Q: The target is ADP-ribose pyrophosphatase from Bacillota: MERTIESKEIYRGRIINLRVDKVSLENGNTATREIVEHPGAVCIAAVKDDNTLIFVKQYRKAVEDMLLELPAGKLEDGEEPEECARRELMEETGYRADRVNYMFSFYTSPGFANEAMHLFYASGLQPGCDNQDDDEMVEVVEIGMDKALEMAVSGEIMDAKTLVGVLAVASLGMGAEKIRLTGTGRLETKE

The starting design is a 63-residue minibinder: SDLDELLARYERAKQAIAAVIEILRPNIDPDNPEQLEFLERFIEFAAEILDSYREAIEELRAQ

Here is the predicted structure of the unmutated complex.
């Protein structure tokens, strides 16, 4: 347990706030903790009736690369997580979902950030209106569950929330006896 | 070699599964039966993936 002695805001941004806390340790010493505050977010594992999972490809400046990710977005003030999940899915992919079910939440980087990620499973996907305008470069990518699972275990998925979501959803639809390795060592579902 | 590739895939699968378990375990509420059942199912699913790799590795080594 660390008690906060002093807290100093360093930066207040559009997405994050940065603070530095001085804390007392159980041994009587003090330390500093650099803390990123984030309002929280949702991510959506949206599955089509043919067992295809919906991804987006996004450029992420922080890692200077294009990443394959589940659709996701920040909570707005007063917005419930399910409400956010439906909104973000529509905005990023153009899909509405008949069913959106909360699965669980987790911290993305608790070593320095308090961002809580709320994972939702979405099904009964229907085409909707595209709400995204010309200033967003979000490419929608649809990948079958077998391939998505292979990408998760092979290291091709570099985004943590996406790795969590893909493996979580794959585990719901696949019993242990429904998985096999091919002769080349790739995972598949049994028919 | 086919064995070398399979061993590398096994190691990556172990690492990916371990990373997800480290995220899931502290965030599952033990008093929420749906979340606890999910964690138990996930662990079984992960074990079967790793068992499949081990079996394939043993078969290749036996050749």
């Amino acid at each position: 347990m660390e008690r906060t002695i002093e807290s100093k805001e360093i930066y207040r941004g559009r997405i994050i706030n940065l603070r530095v806390d001085k804390v007392s340790l159980e041994n009587g010493n003090t330390a500093t903790r650099e803390i990123v505050e984030h309002p929280g977010a949702v991510c959506i594992a949206a599955v089509k009736d043919d067992n295809t999972l919906i991804f987006v490809k996004q450029y992420r400046k922080a890692v200077e690369d294009m990443l394959l990710e589940l659709p996701a977005g920040k909570l707005e003030d007063g917005e419930e997580p399910e409400e956010c999940a439906r909104r973000e899915l529509m905005e990023e992919t153009g899909y509405r979902a008949d069913r959106v079910n909360y699965m669980f939440s987790f911290y993305t980087s608790p070593g320095f950030a308090n961002e809580a990620m709320h994972l939702f499973y979405a099904s009964g996907l229907q085409p909707g209106c595209d709400n995204q305008d010309d200033d967003e470069m979000v490419e929608v990518v649809e990948i079958g569950m077998d391939k998505a699972l292979e990408m998760a275990v092979s290291g091709e998925i570099m985004d943590a929330k996406t790795l969590v979501g893909v493996l979580a959803v794959a585990s719901l639809g696949m019993g242990a006896e429904k998985i096999r390795l091919t002769g080349t060592g790739r995972l598949e579902t049994k028919e | 070699s086919d064995l070398d590739e399979l061993l590398a895939r096994y190691e990556r699968a172990k690492q990916a599964i371990a990373a997800v378990i480290e995220i899931l375990r502290p965030n599952i509420d033990p008093d929420n039966p749906e979340q606890l059942e999910f964690l138990e199912r996930f662990i079984e699913f992960a074990a079967e993936i790793l068992d499949s790799y081990r079996e394939a590795i043993e078969e290749l080594r036996a050749q």

How does it sit?

A: Two binder helices cover a largely hydrophobic surface. On the first, Val20 meets the target's Leu163, Val164 and Leu167, while Arg9 forms a salt bridge with target Glu150. The second contributes Phe38, Phe42 and Phe45. Residues numbered above 100 are always the target's. These structures and binding effects are all model predictions, and experiments might show something different.

Q: What does R9Y do in the opening round?

A: It is predicted to bind far worse. Tyrosine cannot keep the salt bridge to Glu150, which suggests the charge matters, but the variant has no reliable pose to confirm that.

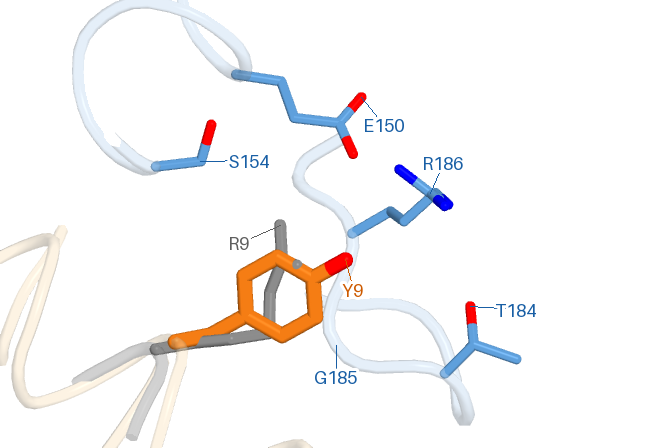
R9Y is shown with the old side chain gray, the new one orange, and target residues including Glu150 and Arg186 blue. The close-ups each come from a single predicted structure, whose polar contacts are dashed; the text goes by what most predictions agree on, which may be fewer bonds.

Q: And V20I/F42N?

A: Predicted affinity decreases sharply. Both original residues touch target Leu167. Isoleucine adds bulk and asparagine replaces a hydrophobic ring with a polar amide, so either could disrupt the packing. The new placement is uncertain.

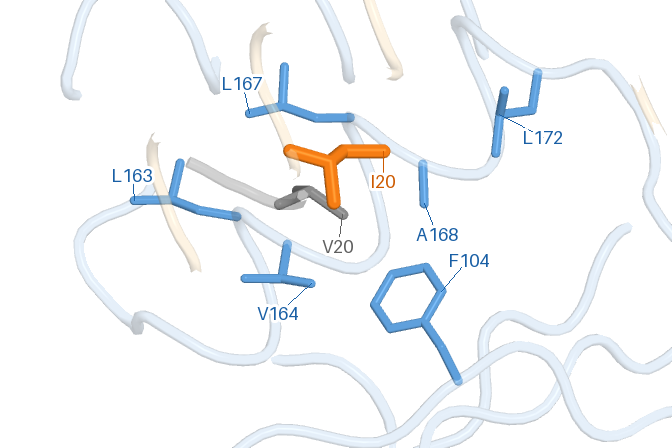
V20I appears with target Leu163, Val164 and Leu167.

Q: What about F42Y alone?

A: It is far inferior by the score, with no dependable pose. Only a hydroxyl is added, so the site beside Leu167 may lack room or a hydrogen-bond partner for it.

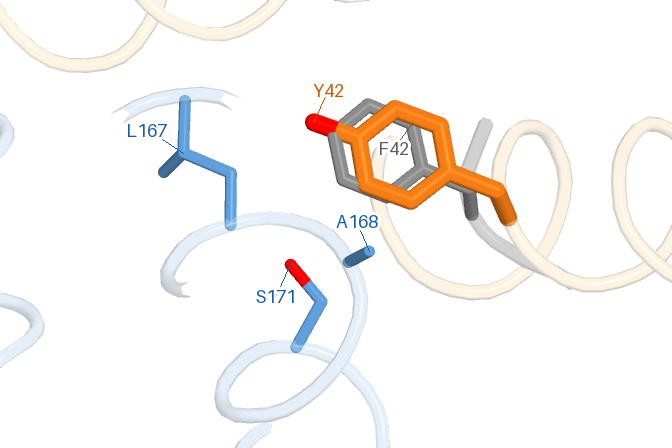
F42Y is drawn with target Leu167, Ala168 and Ser171.

Q: How does V20I/F42W fare?

A: The pair is predicted to weaken binding greatly, and its contacts cannot be trusted. Tryptophan may be too large beside Leu167. All three replacements fit a preference for Phe42, leaving the effect of V20I itself unknown.

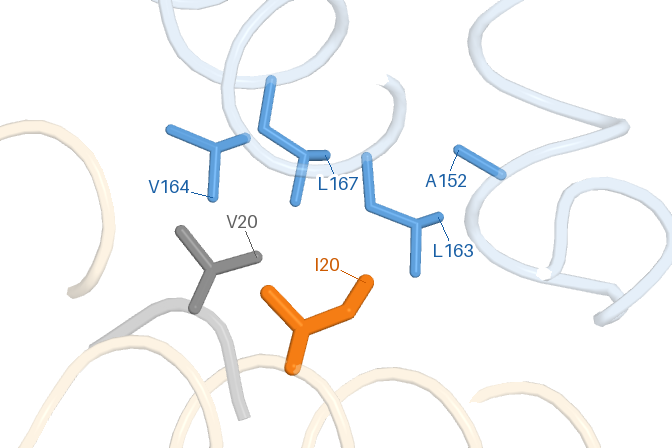
V20I is shown near target Ala152, Leu163, Val164 and Leu167.

Q: What happens with F38Y/F45R?

A: It is predicted to bind much worse, so the start remains the working design. Phe38 normally rests against target Phe104, Ala168 and Leu172, and Phe45 against a patch including Leu149, Met174 and Ile179. Polar groups probably suit these surroundings poorly, but no convincing pose emerges and neither swap is isolated.

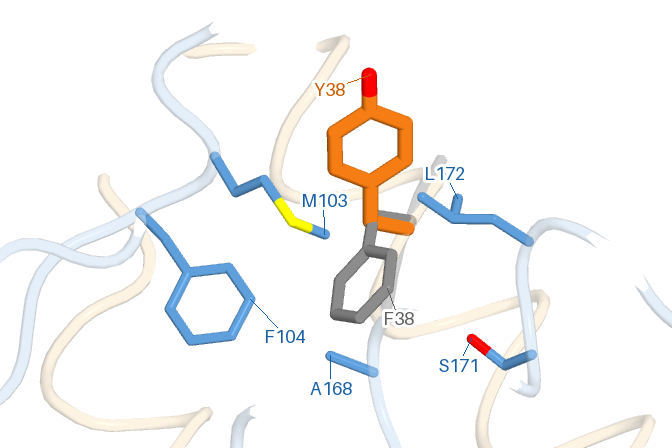
F38Y, laid onto the earlier pose, appears with target Phe104, Ala168 and Leu172.

Q: And Q35V/A56R?

A: Predicted affinity increases, and this becomes the working design. Both positions on the second helix previously only graze the target. Now Val35 lies against Phe104 and Arg56 against Leu181, while binder Leu24 gains Phe106 and Val164. Fuller packing may explain the gain, though the credit cannot be divided.

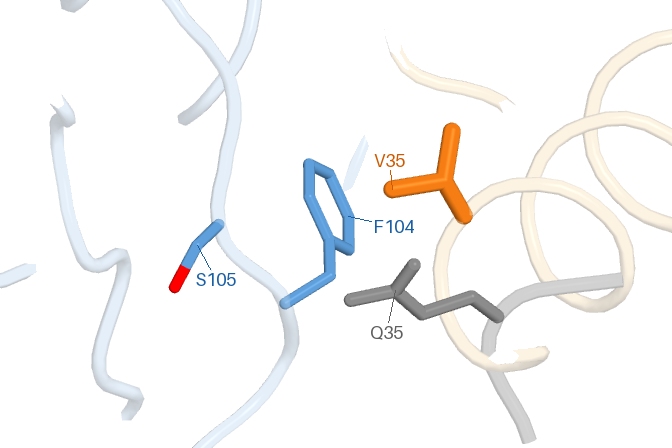
Q35V is shown with target Phe104 and Ser105, the old binder laid onto the new pose.

Q: What does L6V do?

A: It is predicted to bind better and is carried forward. Leu6 only brushes Leu181 and Gly185, whereas Val6 settles against Thr184 in a target loop. Binder Glu5 also reaches Thr184, and Tyr53 hydrogen-bonds to the Gly185 backbone. The shorter side chain may let this end fit closer.

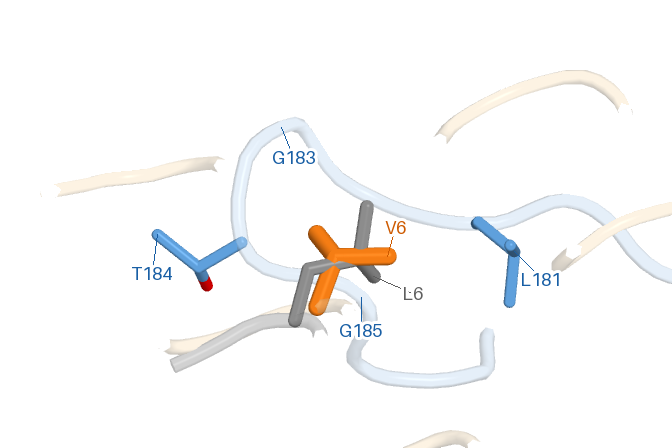
L6V appears with target Leu181, Thr184 and Gly185.

Q: How about V35Q/S52L?

A: It is superior by the score and becomes the working design. Position 35 returns to glutamine and still touches Phe104. Ser52 contacts only Leu181, but Leu52 also reaches Ile179, plausibly a better match for that hydrophobic target strand. Contacts shift elsewhere too, with Leu24 losing its recent gains, so the cause is not isolated.

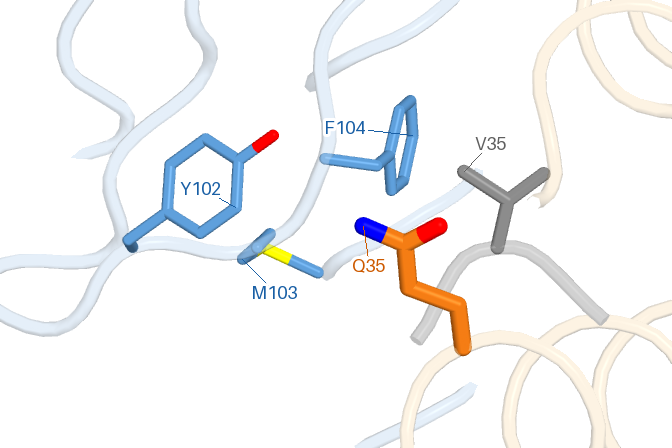
V35Q is shown with target Tyr102, Met103 and Phe104, the old binder laid onto the new pose.

Q: What comes of F45L?

A: Predicted affinity decreases steeply. Leucine keeps target Ala170 and Ser171 but loses Leu149, Met174 and Ile179. Being hydrophobic is apparently not enough here without the ring's reach.

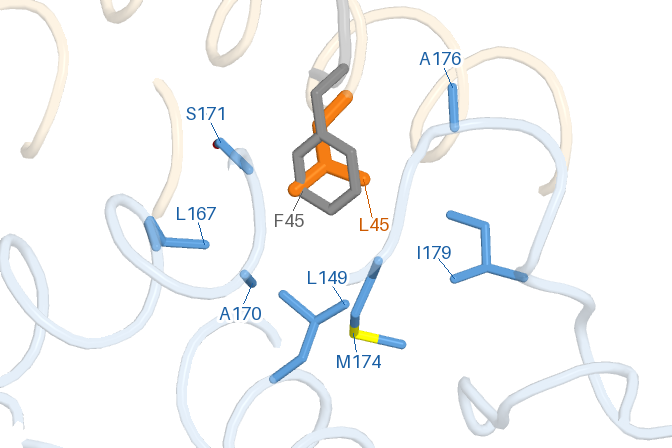
F45L is drawn among target Leu149, Ala170, Ser171, Met174 and Ile179.

Q: And A16G/R41K?

A: This pair is predicted to bind worse. Ala16 now touches the target only lightly, and glycine gives up its slight contact with Ala152 and Val153. Arg41 skims Ser171, while lysine finds no lasting partner. Glycine may also destabilize the first helix.

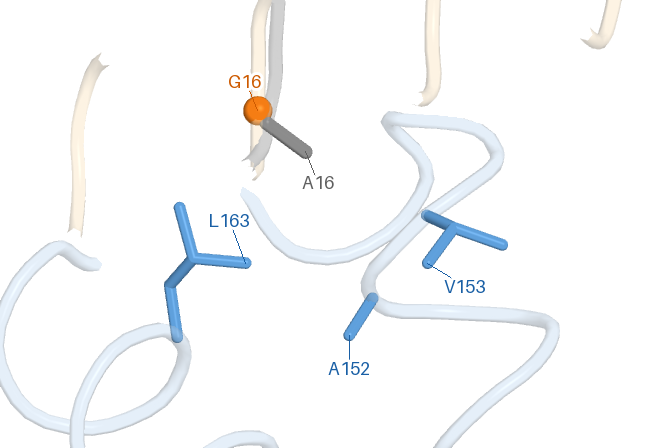
A16G appears with target Ala152, Val153 and Leu163.

Q: What about D2F/A16G?

A: By the score it is far inferior. Phe2 rests on Thr184, which aspartate only grazes, but binder Phe42 loses Ala168 and Tyr53 loses Leu187. The shared glycine is a suspect in both rounds, although neither tests it alone.

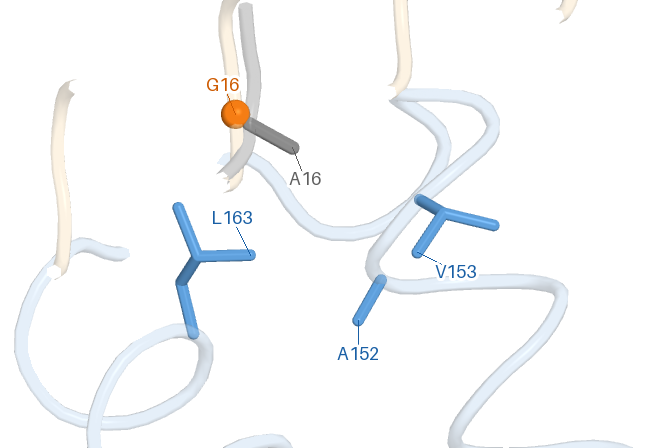
A16G is shown beside target Ala152, Val153 and Leu163.

Q: What does A19Y do?

A: It is predicted to strengthen binding and joins the working design. Ala19 has no consistent target contact, whereas tyrosine reaches Ala160 and Leu163 on a target helix. The ring probably covers hydrophobic surface that alanine cannot reach. Binder Phe45 also picks up Ala176.

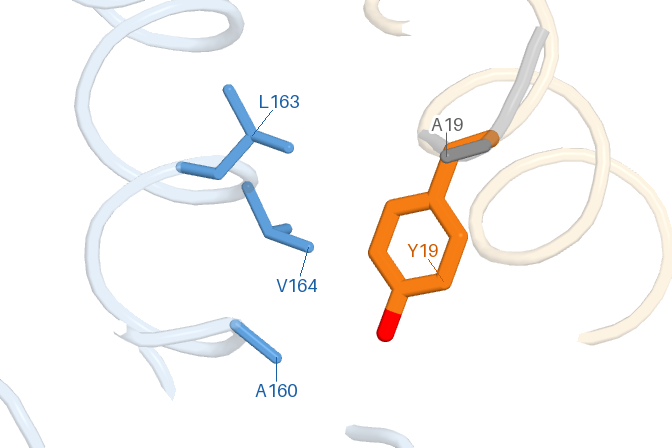
A19Y is drawn with target Ala160, Leu163 and Val164.

Q: How does R12N/F45L fare?

A: It is predicted to bind far worse. Asn12 preserves arginine's hydrogen bond to the backbone of target Ser154, while Leu45 retains only Ala170 and Ser171 from the ring's broad patch. That points toward position 45 as the likelier cause.

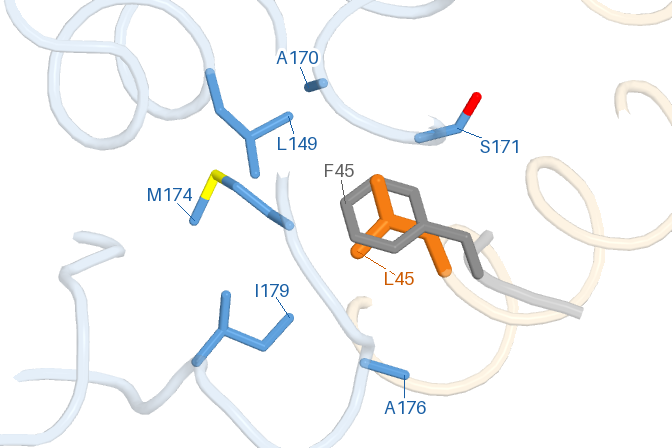
F45L appears with target Leu149, Met174, Ala176 and Ile179.

Q: And F45L alone on this working design?

A: Again, predicted affinity decreases greatly. Position 45 loses Leu149, Met174, Ala176 and Ile179. Binder Glu48 and Ile49 pick up Ile179 and Leu149 respectively, but apparently cannot stand in for the ring.

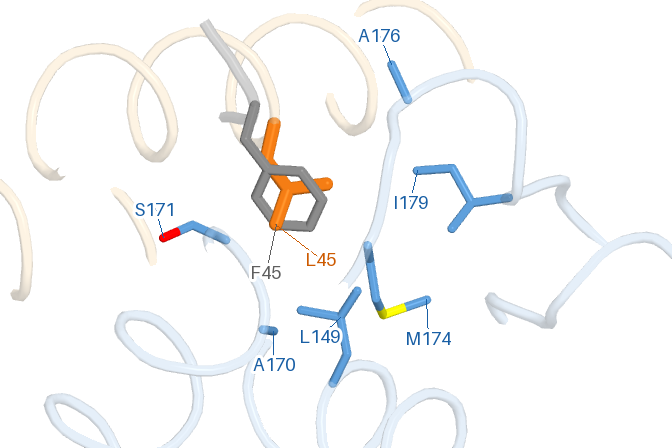
F45L is shown with target Leu149, Ala170, Met174 and Ile179.

Q: What happens with I23V?

A: Predicted binding is about the same, and Ile23 stays. Valine keeps the contacts with target Phe106 and Val164, so the extra carbon seems to add little.

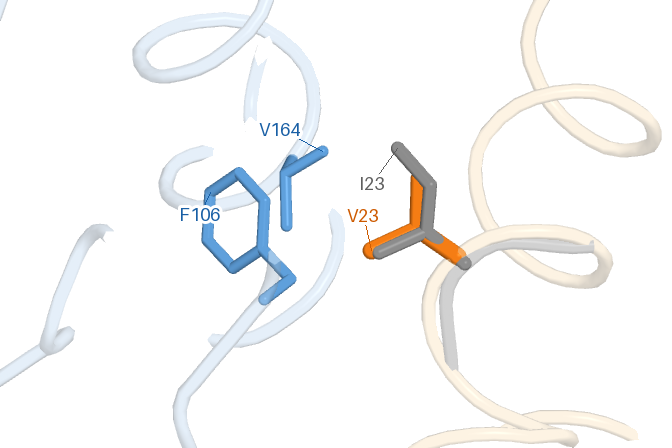
I23V is drawn with target Phe106 and Val164.

Q: And A16E/E48Q?

A: It is roughly level by the score and is not kept. Glu16 lies against Val153, Gly155 and Leu163, making fuller contact than alanine, and Gln48 touches Ala176 as glutamate does. Binder Arg12 gains Gly155 but loses its hydrogen bond to Ser154, so gains and losses may cancel.

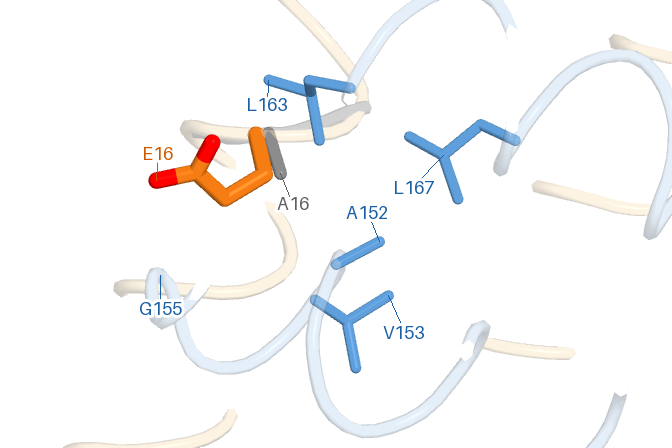
A16E appears with target Val153, Gly155 and Leu163.

Q: Which design is best overall?

A: The one carrying L6V/A19Y/S52L/A56R: SDLDEVLARYERAKQAIAYVIEILRPNIDPDNPEQLEFLERFIEFAAEILDLYRERIEELRAQ

It is predicted to bind far better than the start, with a confidently modelled interface.

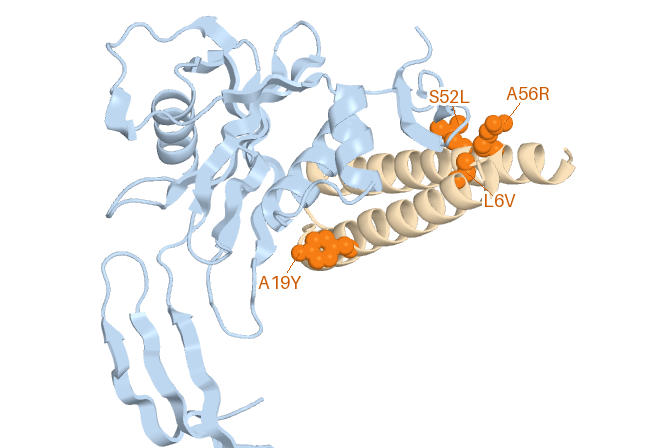
The final complex shows the target pale blue, the binder pale orange, and the side chains changed by L6V/A19Y/S52L/A56R as orange spheres.

Q: What does this target want from a binder?

A: The predictions favor a hydrophobic center, with phenylalanine at binder position 45 spanning Leu149, Met174 and Ile179, and another at 42 against Leu167. Val20 and Phe38 pack alongside, and position 23 accepts isoleucine or valine.

Around that center, they favor tyrosine at 19, compact valine at 6 and arginine at 9 opposite Glu150. Leu52 and Arg56 along the target's Leu181 strand also look useful, though each arrives with another swap.

They argue against shrinking Phe45 to leucine, adding a hydroxyl to Phe42 or trading Arg9 for tyrosine and, less certainly, against glycine at 16 or other polar or bulkier groups in the center.